Mutating a nanobody against an archaeal MPN domain-containing protein

The starting design is a nanobody (VHH) of 115 residues, set against an MPN domain-containing protein from Archaea. All structures and binding effects described here are computed predictions, not laboratory measurements.

Target sequence: MQQISRIDRETLGFILGASRSSHPREFAGVLRAAGDVVKEVLILPGTLSSDESAVLRLHMLPIDPSACGTVHSHPSTSASPSGEDLAMFAKFGYIHIIAASPYDERSWKAYNHRGEEVILEVVG

Starting nanobody: QVQLQESGGGLVQAGGSLRLSCAASGSISSYQVWTWYRQAPGKQREWVATMSQSGSTQYASSVEGRFTLSRDNAKNTVYLQMNSLKPEDTAVYYCNLWTTDGQYWGQGTQVTVSS

Here is the predicted structure of the unmutated complex.
Amino acid sequence: MQQISRIDRETLGFILGASRSSHPREFAGVLRAAGDVVKEVLILPGTLSSDESAVLRLHMLPIDPSACGTVHSHPSTSASPSGEDLAMFAKFGYIHIIAASPYDERSWKAYNHRGEEVILEVVG
Amino acid sequence: QVQLQESGGGLVQAGGSLRLSCAASGSISSYQVWTWYRQAPGKQREWVATMSQSGSTQYASSVEGRFTLSRDNAKNTVYLQMNSLKPEDTAVYYCNLWTTDGQYWGQGTQVTVSS
Repeated sequence: MQQISRIDRETLGFILGASRSSHPREFAGVLRAAGDVVKEVLILPGTLSSDESAVLRLHMLPIDPSACGTVHSHPSTSASPSGEDLAMFAKFGYIHIIAASPYDERSWKAYNHRGEEVILEVVG
Repeated sequence: QVQLQESGGGLVQAGGSLRLSCAASGSISSYQVWTWYRQAPGKQREWVATMSQSGSTQYASSVEGRFTLSRDNAKNTVYLQMNSLKPEDTAVYYCNLWTTDGQYWGQGTQVTVSS
């Protein structure tokens, strides 16, 4: 079982910046890891041009064996998962990040597939 | 701040090739995701190709095998090589860049493929 315990600083910076740039639309992407470090975000087709909830788009993802989890943003100040988020976390990936307004270093949280908060050490 | 300039569009016969360029000017952060979109008259903007931060590429099924995305980091430029062009590829092609500091769009370049 691949354990994800860390996130790359540039990758986190990108997540927060992309979320700010998308606001009030939700940003969504797929996470890739190198070892135990979240290292890259893949932007989902269609995310860039839609007002639809990012969670709906994540539910339609094909299986990607290189992916370790998902990221999406909330336009609100809450990084807590909705019931819909929890359902998606249970089906797809090992680590899930939610970024919330104002999308700074204190405005995001990570979760495992059960929706339990996990702490990712920021490295780099 | 950051400006994107597309070039390389034009009129070409079916079966022909074009290479589009998108050059970024200004100061851009190191984390970059480059994307091409296209929009034909009366249609929604359609995703074409994406290059991730690592350099991996993904393509829409309608262009896979015919289009190739590449990057020249020294010039802050990405290229979309479009081969085996079809009339249905006719559109305005837009470059899009995501960075840590924001999202940027070019003004677009027209590609017209005659039958």

Residues are numbered sequentially along each chain, not by an antibody scheme. In CDR1, Ser30 hydrogen-bonds to target Glu10, while Tyr31 lies against target Glu10, Thr11 and Phe14 and bonds to the backbone of target Val41. Nanobody Val33 touches target Phe14 and Ile43. CDR2 meets the target's strands, with Ser52 and Ser54 bonding to target Glu40 and Ser56 to target Arg32. In CDR3, Trp98 rests among target Phe14, Ala18, Phe27 and Ile43, and Thr100 on target Gly13. Framework residues Tyr37 and Trp47 cover target Leu48 and Pro45, respectively.

Each mutant is built from and compared with the reference, the best design so far. Mutations always refer to the nanobody.

1. Y31P, S54V, G102H and Q103R together seem, in the prediction, to hurt binding badly. The mutant has no reliable pose, so its contacts cannot be read. Proline discards the ring that lay on the target helix, and valine lacks the hydroxyl available to target Glu40. These are likelier causes than the lightly engaged positions 102 and 103, though none is isolated. The starting design remains the reference.

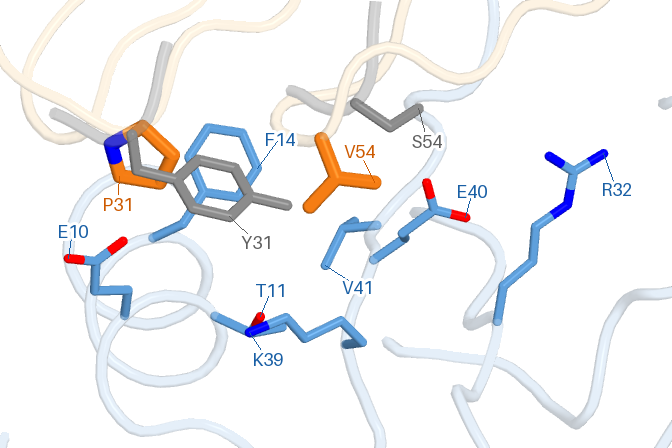
Y31P and S54V near target Glu10, Phe14, Glu40 and Val41, with old side chains gray, new ones orange and target residues blue. The close-ups each come from a single predicted structure, whose polar contacts are dashed; only those that persist from model to model count as bonds in the text.

2. Under S54E and S56A, predicted binding is much worse, again without a dependable pose. The two CDR2 serines bonded to target Glu40 and Arg32. Alanine cannot make a side-chain hydrogen bond, and glutamate would bring a negative charge toward Glu40, so repulsion is a plausible cause. Neither mutation is kept.

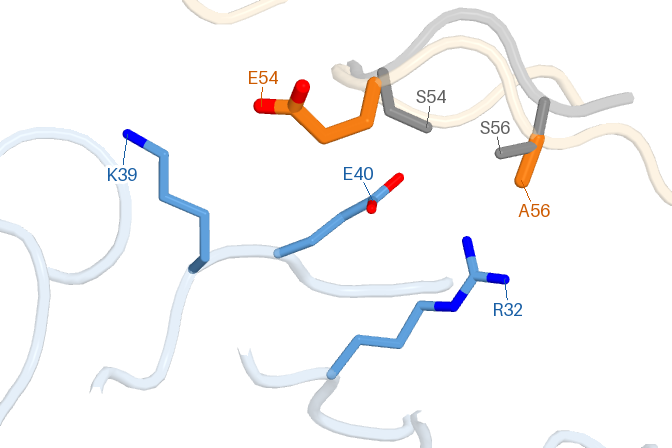
S54E and S56A beside target Arg32, Lys39 and Glu40.

3. S52Q and S56W appear to improve predicted binding greatly. Gln52 gives up the serine's bond to target Glu40, but reaches the backbone of target Ile43 and lies against Leu42. Trp56 trades the bond to target Arg32 for contact with Leu42 and Pro62. The longer side chains may pay by covering nonpolar surface. This mutant becomes the reference.

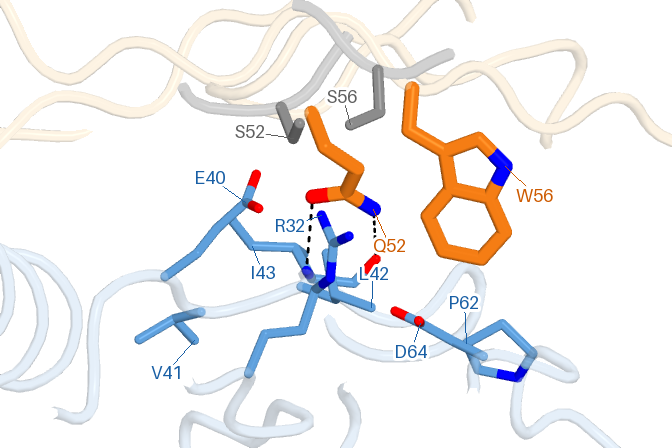
S52Q and S56W with target Arg32, Glu40, Leu42, Ile43 and Pro62.

4. The pair T35M and T99S seems to help computed binding. Thr35 in CDR1 had no lasting contact, whereas the longer, hydrophobic Met35 reaches target Ile43. Position 99 in CDR3 only grazes target Phe14 with either residue, which suggests that methionine matters more. Both mutations enter the reference.

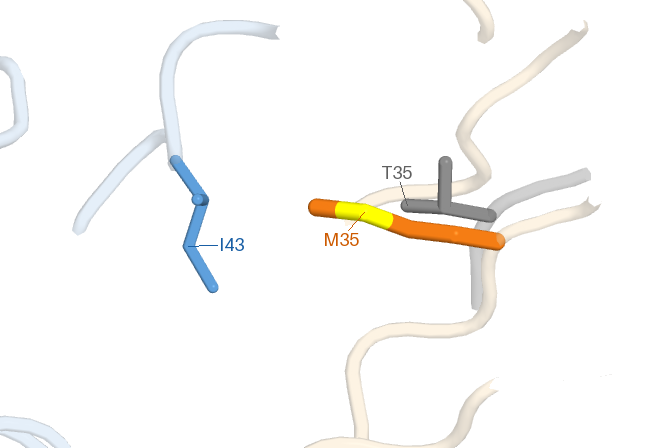
T35M next to target Ile43.

5. Under Y31D and S99N, binding is predicted to be far worse. Asp31 loses the tyrosine's packing and its bond to the backbone of target Val41, and puts a negative charge near target Glu10. Nanobody Gln53 also loses its backbone bond to target Glu40. Asn99 stays as marginal as serine, so position 31 is the likelier culprit. The reference stands.

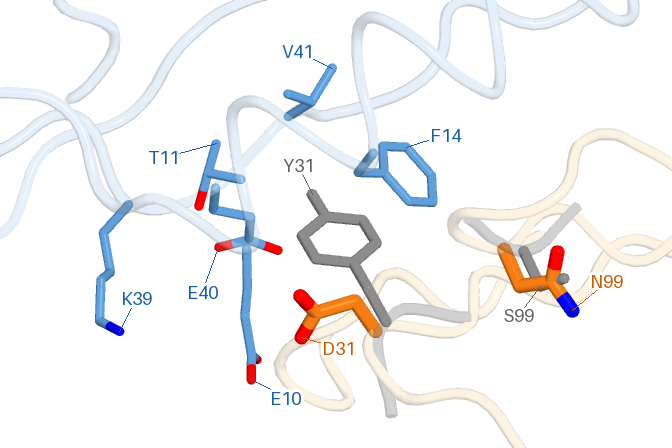
Y31D and S99N with target Glu10, Thr11, Phe14, Glu40 and Val41.

6. T50I and Q53L appear to have little effect on predicted binding. In CDR2, Ile50 gains a contact with target Ile43 that threonine lacked, without evident benefit. Leu53 keeps both the packing on target Glu40 and the hydrogen bond to it, which comes from the nanobody backbone and needs no polar side chain. The pair is not adopted.

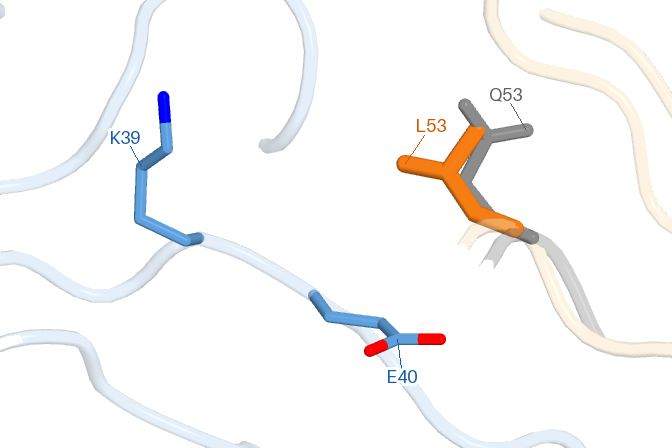
Q53L beside target Lys39 and Glu40.

7. T50I combined with D101S seems not to matter for modelled binding. Ile50 again meets target Ile43, and the backbone of nanobody Gln103 gains a bond to target Ser21. Position 101 in CDR3 has no steady partner before or after. Added contacts evidently do not guarantee a gain, and the reference is unchanged.

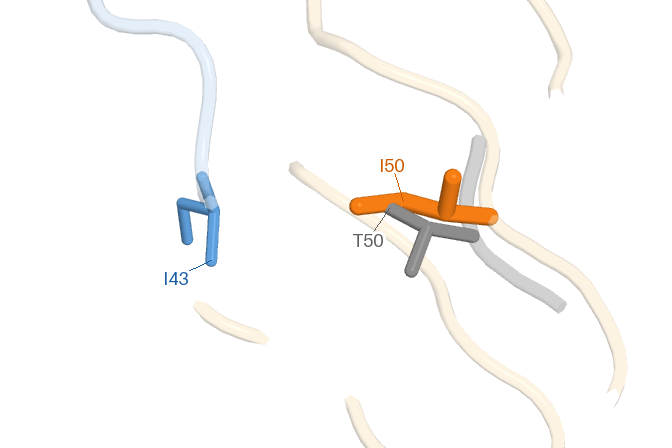
T50I next to target Ile43.

8. Under Y31E and S54Y, computed binding is worse. Glu31 still touches target Glu10 and Phe14, but loses the Val41 bond and sits near the like charges of target Asp8 and Glu10. Tyr54 merely leans on target Glu40, where serine bonded to both Glu40 and Arg32. Nanobody Ser30 and Gln53 lose hydrogen bonds too, and a new contact between nanobody Trp47 and target Met60 apparently cannot compensate. The mutant is set aside.

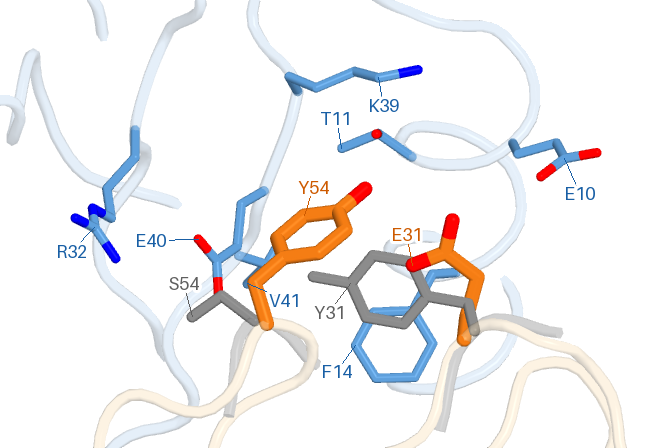
Y31E and S54Y with target Glu10, Phe14, Arg32, Glu40 and Val41.

9. M35T, Q52Y, Q53Y and S99T appear to impair predicted binding severely. The threonines undo mutant 4, removing the contact between position 35 and target Ile43. Tyr52 and Tyr53 preserve the glutamines' contacts with target Leu42, Ile43 and Glu40. The reversal probably contributes, but the contacts do not explain so large a loss. The reference stays.

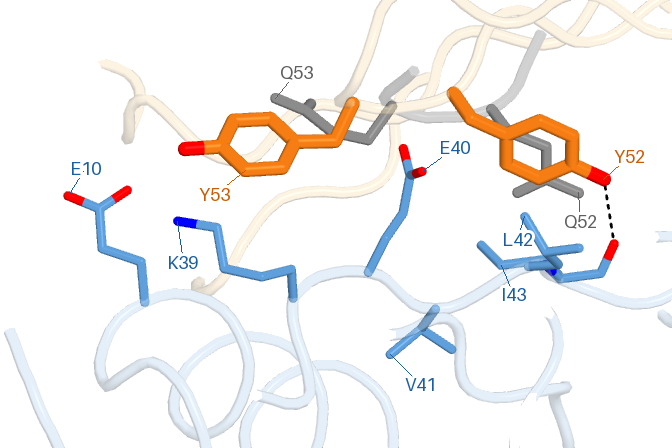
Q52Y and Q53Y along target Glu40, Val41, Leu42 and Ile43.

10. Q52L with G102I seems to hurt modelled binding greatly. Leu52 lies on target Glu40 and Leu42 but loses the bond to the Ile43 backbone, and Ile102 loses glycine's faint touch on target Ser21. Elsewhere, nanobody Tyr31 releases target Val41, Val33 leaves target Ile43, and Trp98 trades target Phe27 for Gly17 and Ser21. The interface seems to have shifted, and either mutation could be responsible. Both are dropped.

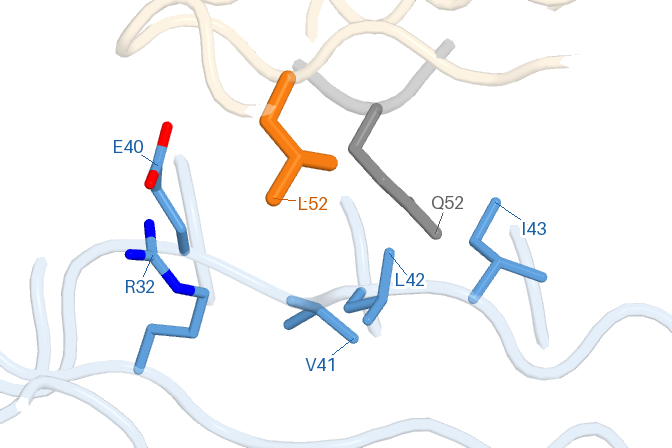
Q52L with target Glu40, Val41, Leu42 and Ile43.

11. Under Q53S, W56Y, Q58W and S99I, predicted binding is worse. Trp58 in CDR2 packs on target Pro45, Leu61 and Pro62, where glutamine made only glancing contact. However, Tyr56 loses target Leu42, Ser53 keeps only its backbone bond to target Glu40, and nanobody Gln52 switches its bond from target Ile43 to Val41. Ile99 remains peripheral. Lost packing along the strand may outweigh the new contacts. The reference holds.

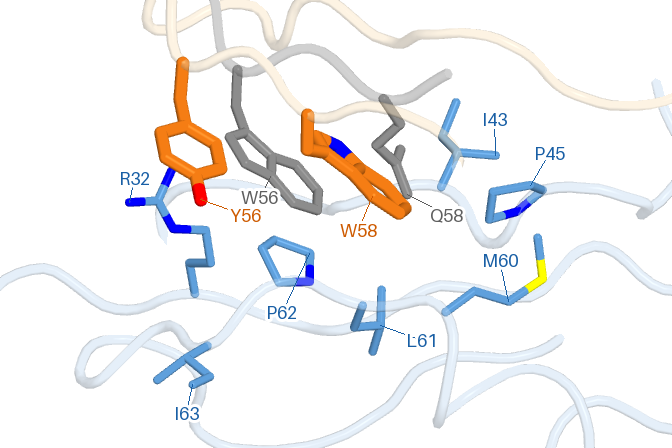
Q58W and W56Y near target Pro45, Met60, Leu61 and Pro62.

12. Y31F, W98S, S99I and T100M appear to impair computed binding severely, leaving no trustworthy pose. Phenylalanine lacks the hydroxyl of Tyr31, serine cannot fill the space Trp98 occupied among target Phe14, Ala18, Phe27 and Ile43, and methionine adds bulk over target Gly13. Losing the tryptophan is a natural suspect, but it is not tested alone. Nothing is carried forward.

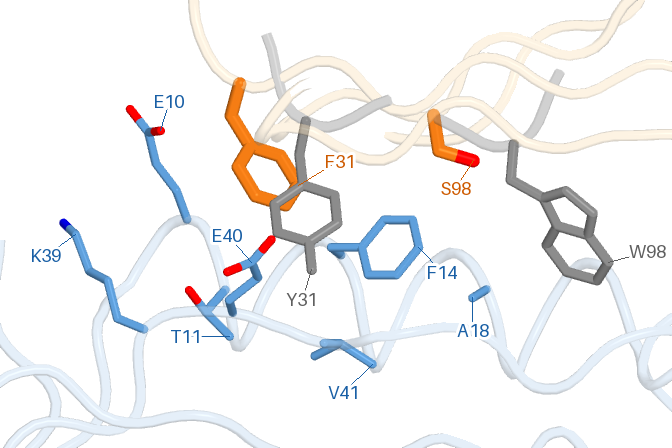
Y31F and W98S with target Glu10, Phe14, Ala18 and Val41.

13. Q52S and W56S seem to make little difference to predicted binding. Ser52 only brushes target Arg32, Glu40 and Leu42, Ser56 bonds to target Arg32 again, and nanobody Met35 loses target Ile43. This reverses mutant 3 without forfeiting its large gain, which the contacts do not explain. The value of the larger side chains may depend on the background, now containing Met35 and Ser99. The reference keeps Gln52 and Trp56.

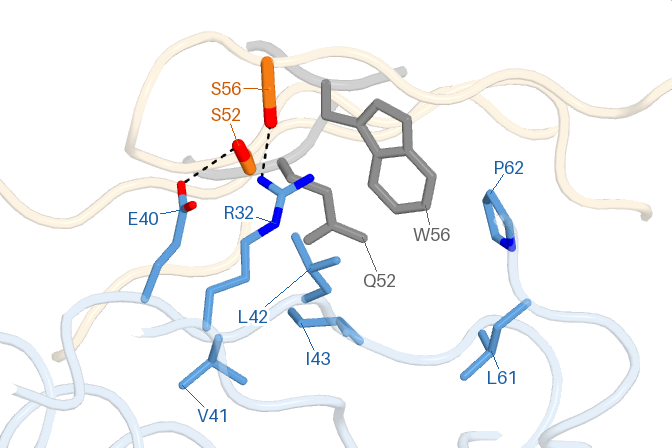
Q52S and W56S with target Arg32, Glu40, Leu42, Ile43 and Pro62.

14. Under T50I, Q53L, W56M and D101S, modelled binding is better. Ile50 meets target Ile43, Leu53 retains target Glu40, and Ser101 stays out of contact. Met56 covers target Leu42 and Pro62 as tryptophan did. Nanobody Gln58 gains a bond to the backbone of target Met60, and the Gln103 backbone gains one to target Ser21. Flexible methionine may let CDR2 settle more closely. Although the other mutations were neutral in pairs, the gain could require the combination. All four enter the reference.

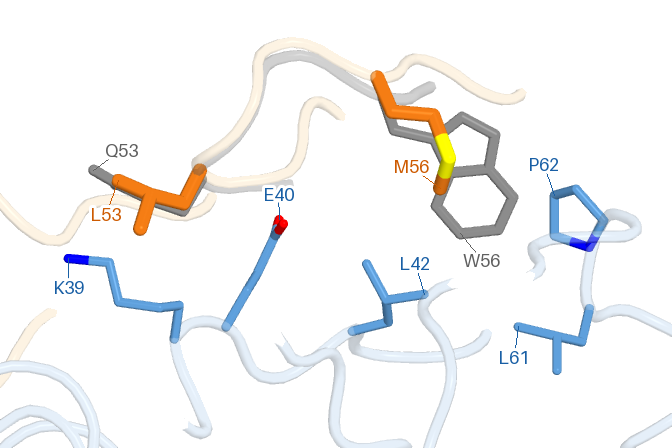
W56M and Q53L with target Glu40, Leu42, Leu61 and Pro62.

15. Y31K and Q103R appear to impair predicted binding greatly. Lys31 touches target Glu10 and Phe14 but loses Thr11 and the Val41 bond, while Arg103 loses the backbone bond to target Ser21. Nanobody Met35, Leu53 and Ser54 also give up interactions with target Ile43, Glu40 and Arg32, respectively. A positive charge near Glu10 thus seems no substitute for tyrosine's shape and hydrogen bonding. The reference is retained.

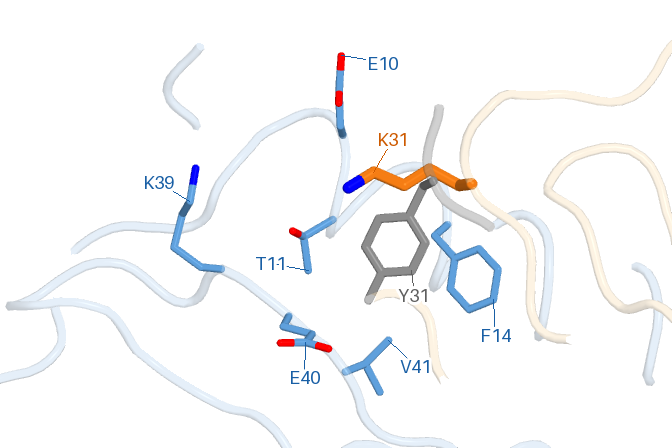
Y31K with target Glu10, Thr11, Phe14 and Val41.

16. The set L53V, M56I, S99Y and G102Q seems to hurt computed binding badly. Val53 scarcely reaches target Glu40, and Ile56 leaves target Leu42 and Pro62 to graze Arg32 and Asp64. Tyr99 and Gln102 add no firm contact, while nanobody Tyr31, Trp98 and Thr100 lose target Val41, Phe27 and Gly13, respectively. Branching next to the backbone may suit positions 53 and 56 poorly, though the CDR3 mutations could share the blame. None is kept.

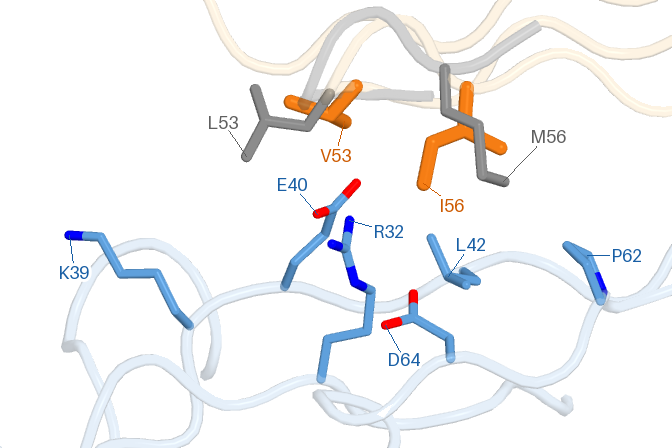
M56I and L53V with target Arg32, Glu40, Leu42, Pro62 and Asp64.

17. Under S99T and T100S, predicted binding is essentially unaffected. Thr99 grazes target Phe14 as serine did. Ser100, lacking threonine's methyl group, only skims the helix where Thr100 packed on target Gly13 and Phe14, and nanobody Gln103 gains a further bond to target Ser21. Either small hydroxyl residue seems acceptable at these positions. The reference does not change.

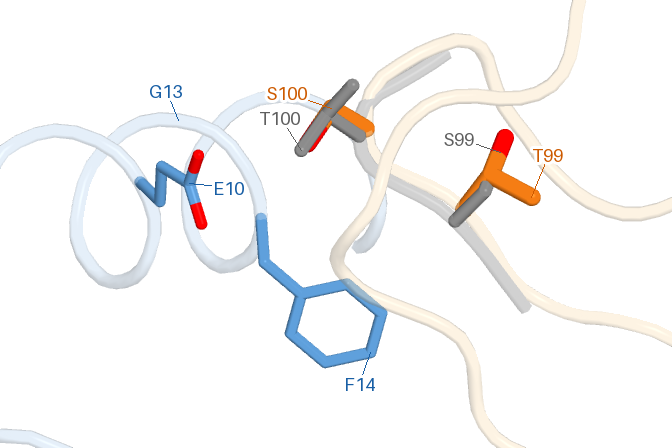
T100S and S99T near target Glu10, Gly13 and Phe14.

18. Y31W, I50A, S99I and G102A appear to impair modelled binding severely, and no credible pose emerges. Tryptophan is bulkier than Tyr31 and may not reproduce its bond to target Val41, while alanine shortens the side chain that met target Ile43. Positions 99 and 102 had only slight contact. The causes cannot be separated, and the reference stands.

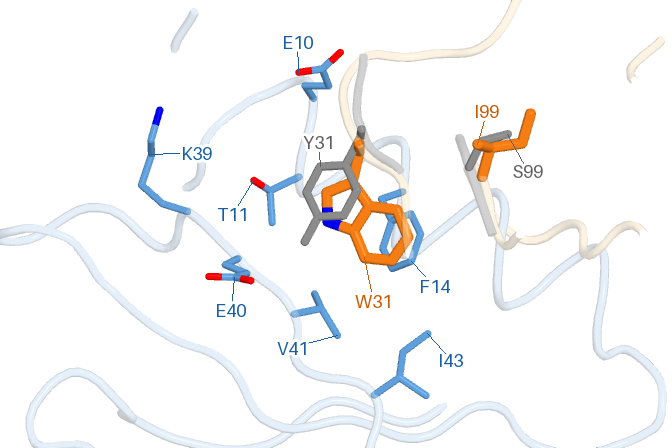
Y31W and S99I, laid onto the reference's pose, with target Glu10, Phe14, Val41 and Ile43.

The best design overall is mutant 14. It differs from the start by T35M, T50I, S52Q, Q53L, S56M, T99S and D101S, has a confidently modelled interface, and is predicted to bind far better.

Final nanobody: QVQLQESGGGLVQAGGSLRLSCAASGSISSYQVWMWYRQAPGKQREWVAIMQLSGMTQYASSVEGRFTLSRDNAKNTVYLQMNSLKPEDTAVYYCNLWSTSGQYWGQGTQVTVSS

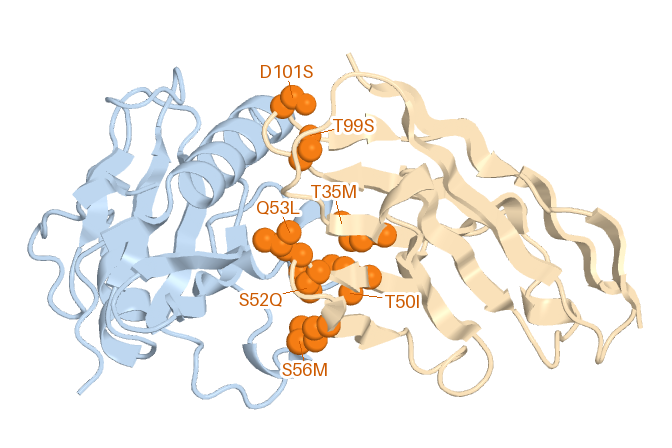
The final complex, with the target pale blue, the nanobody pale orange and the side chains that differ from the start as orange spheres.

Against this target, the predictions favor nonpolar cover for Phe14, Ile43 and Leu42, edged by hydrogen bonds. On the nanobody, they favor tyrosine at 31, spanning the target helix and the Val41 backbone, and serine at 54, bonding to target Glu40 and Arg32. Every mutant altering either fares worse, although always with other mutations present. Trp98 supplies a large aromatic surface at the center, with Val33, Met35 and Ile50 around target Ile43.

In CDR2, the favored combination is glutamine at 52 to reach the target backbone, leucine at 53 against target Glu40, and methionine at 56 over target Leu42 and Pro62, although serines at 52 and 56 can do as well as glutamine and tryptophan. In CDR3, the predictions favor serine or threonine at 99 and 100, and glycine at 102. They disfavor charge at 31, acid or bulk at 54, and new packing that comes at the cost of existing contacts along the target strand from Glu40 to Leu42.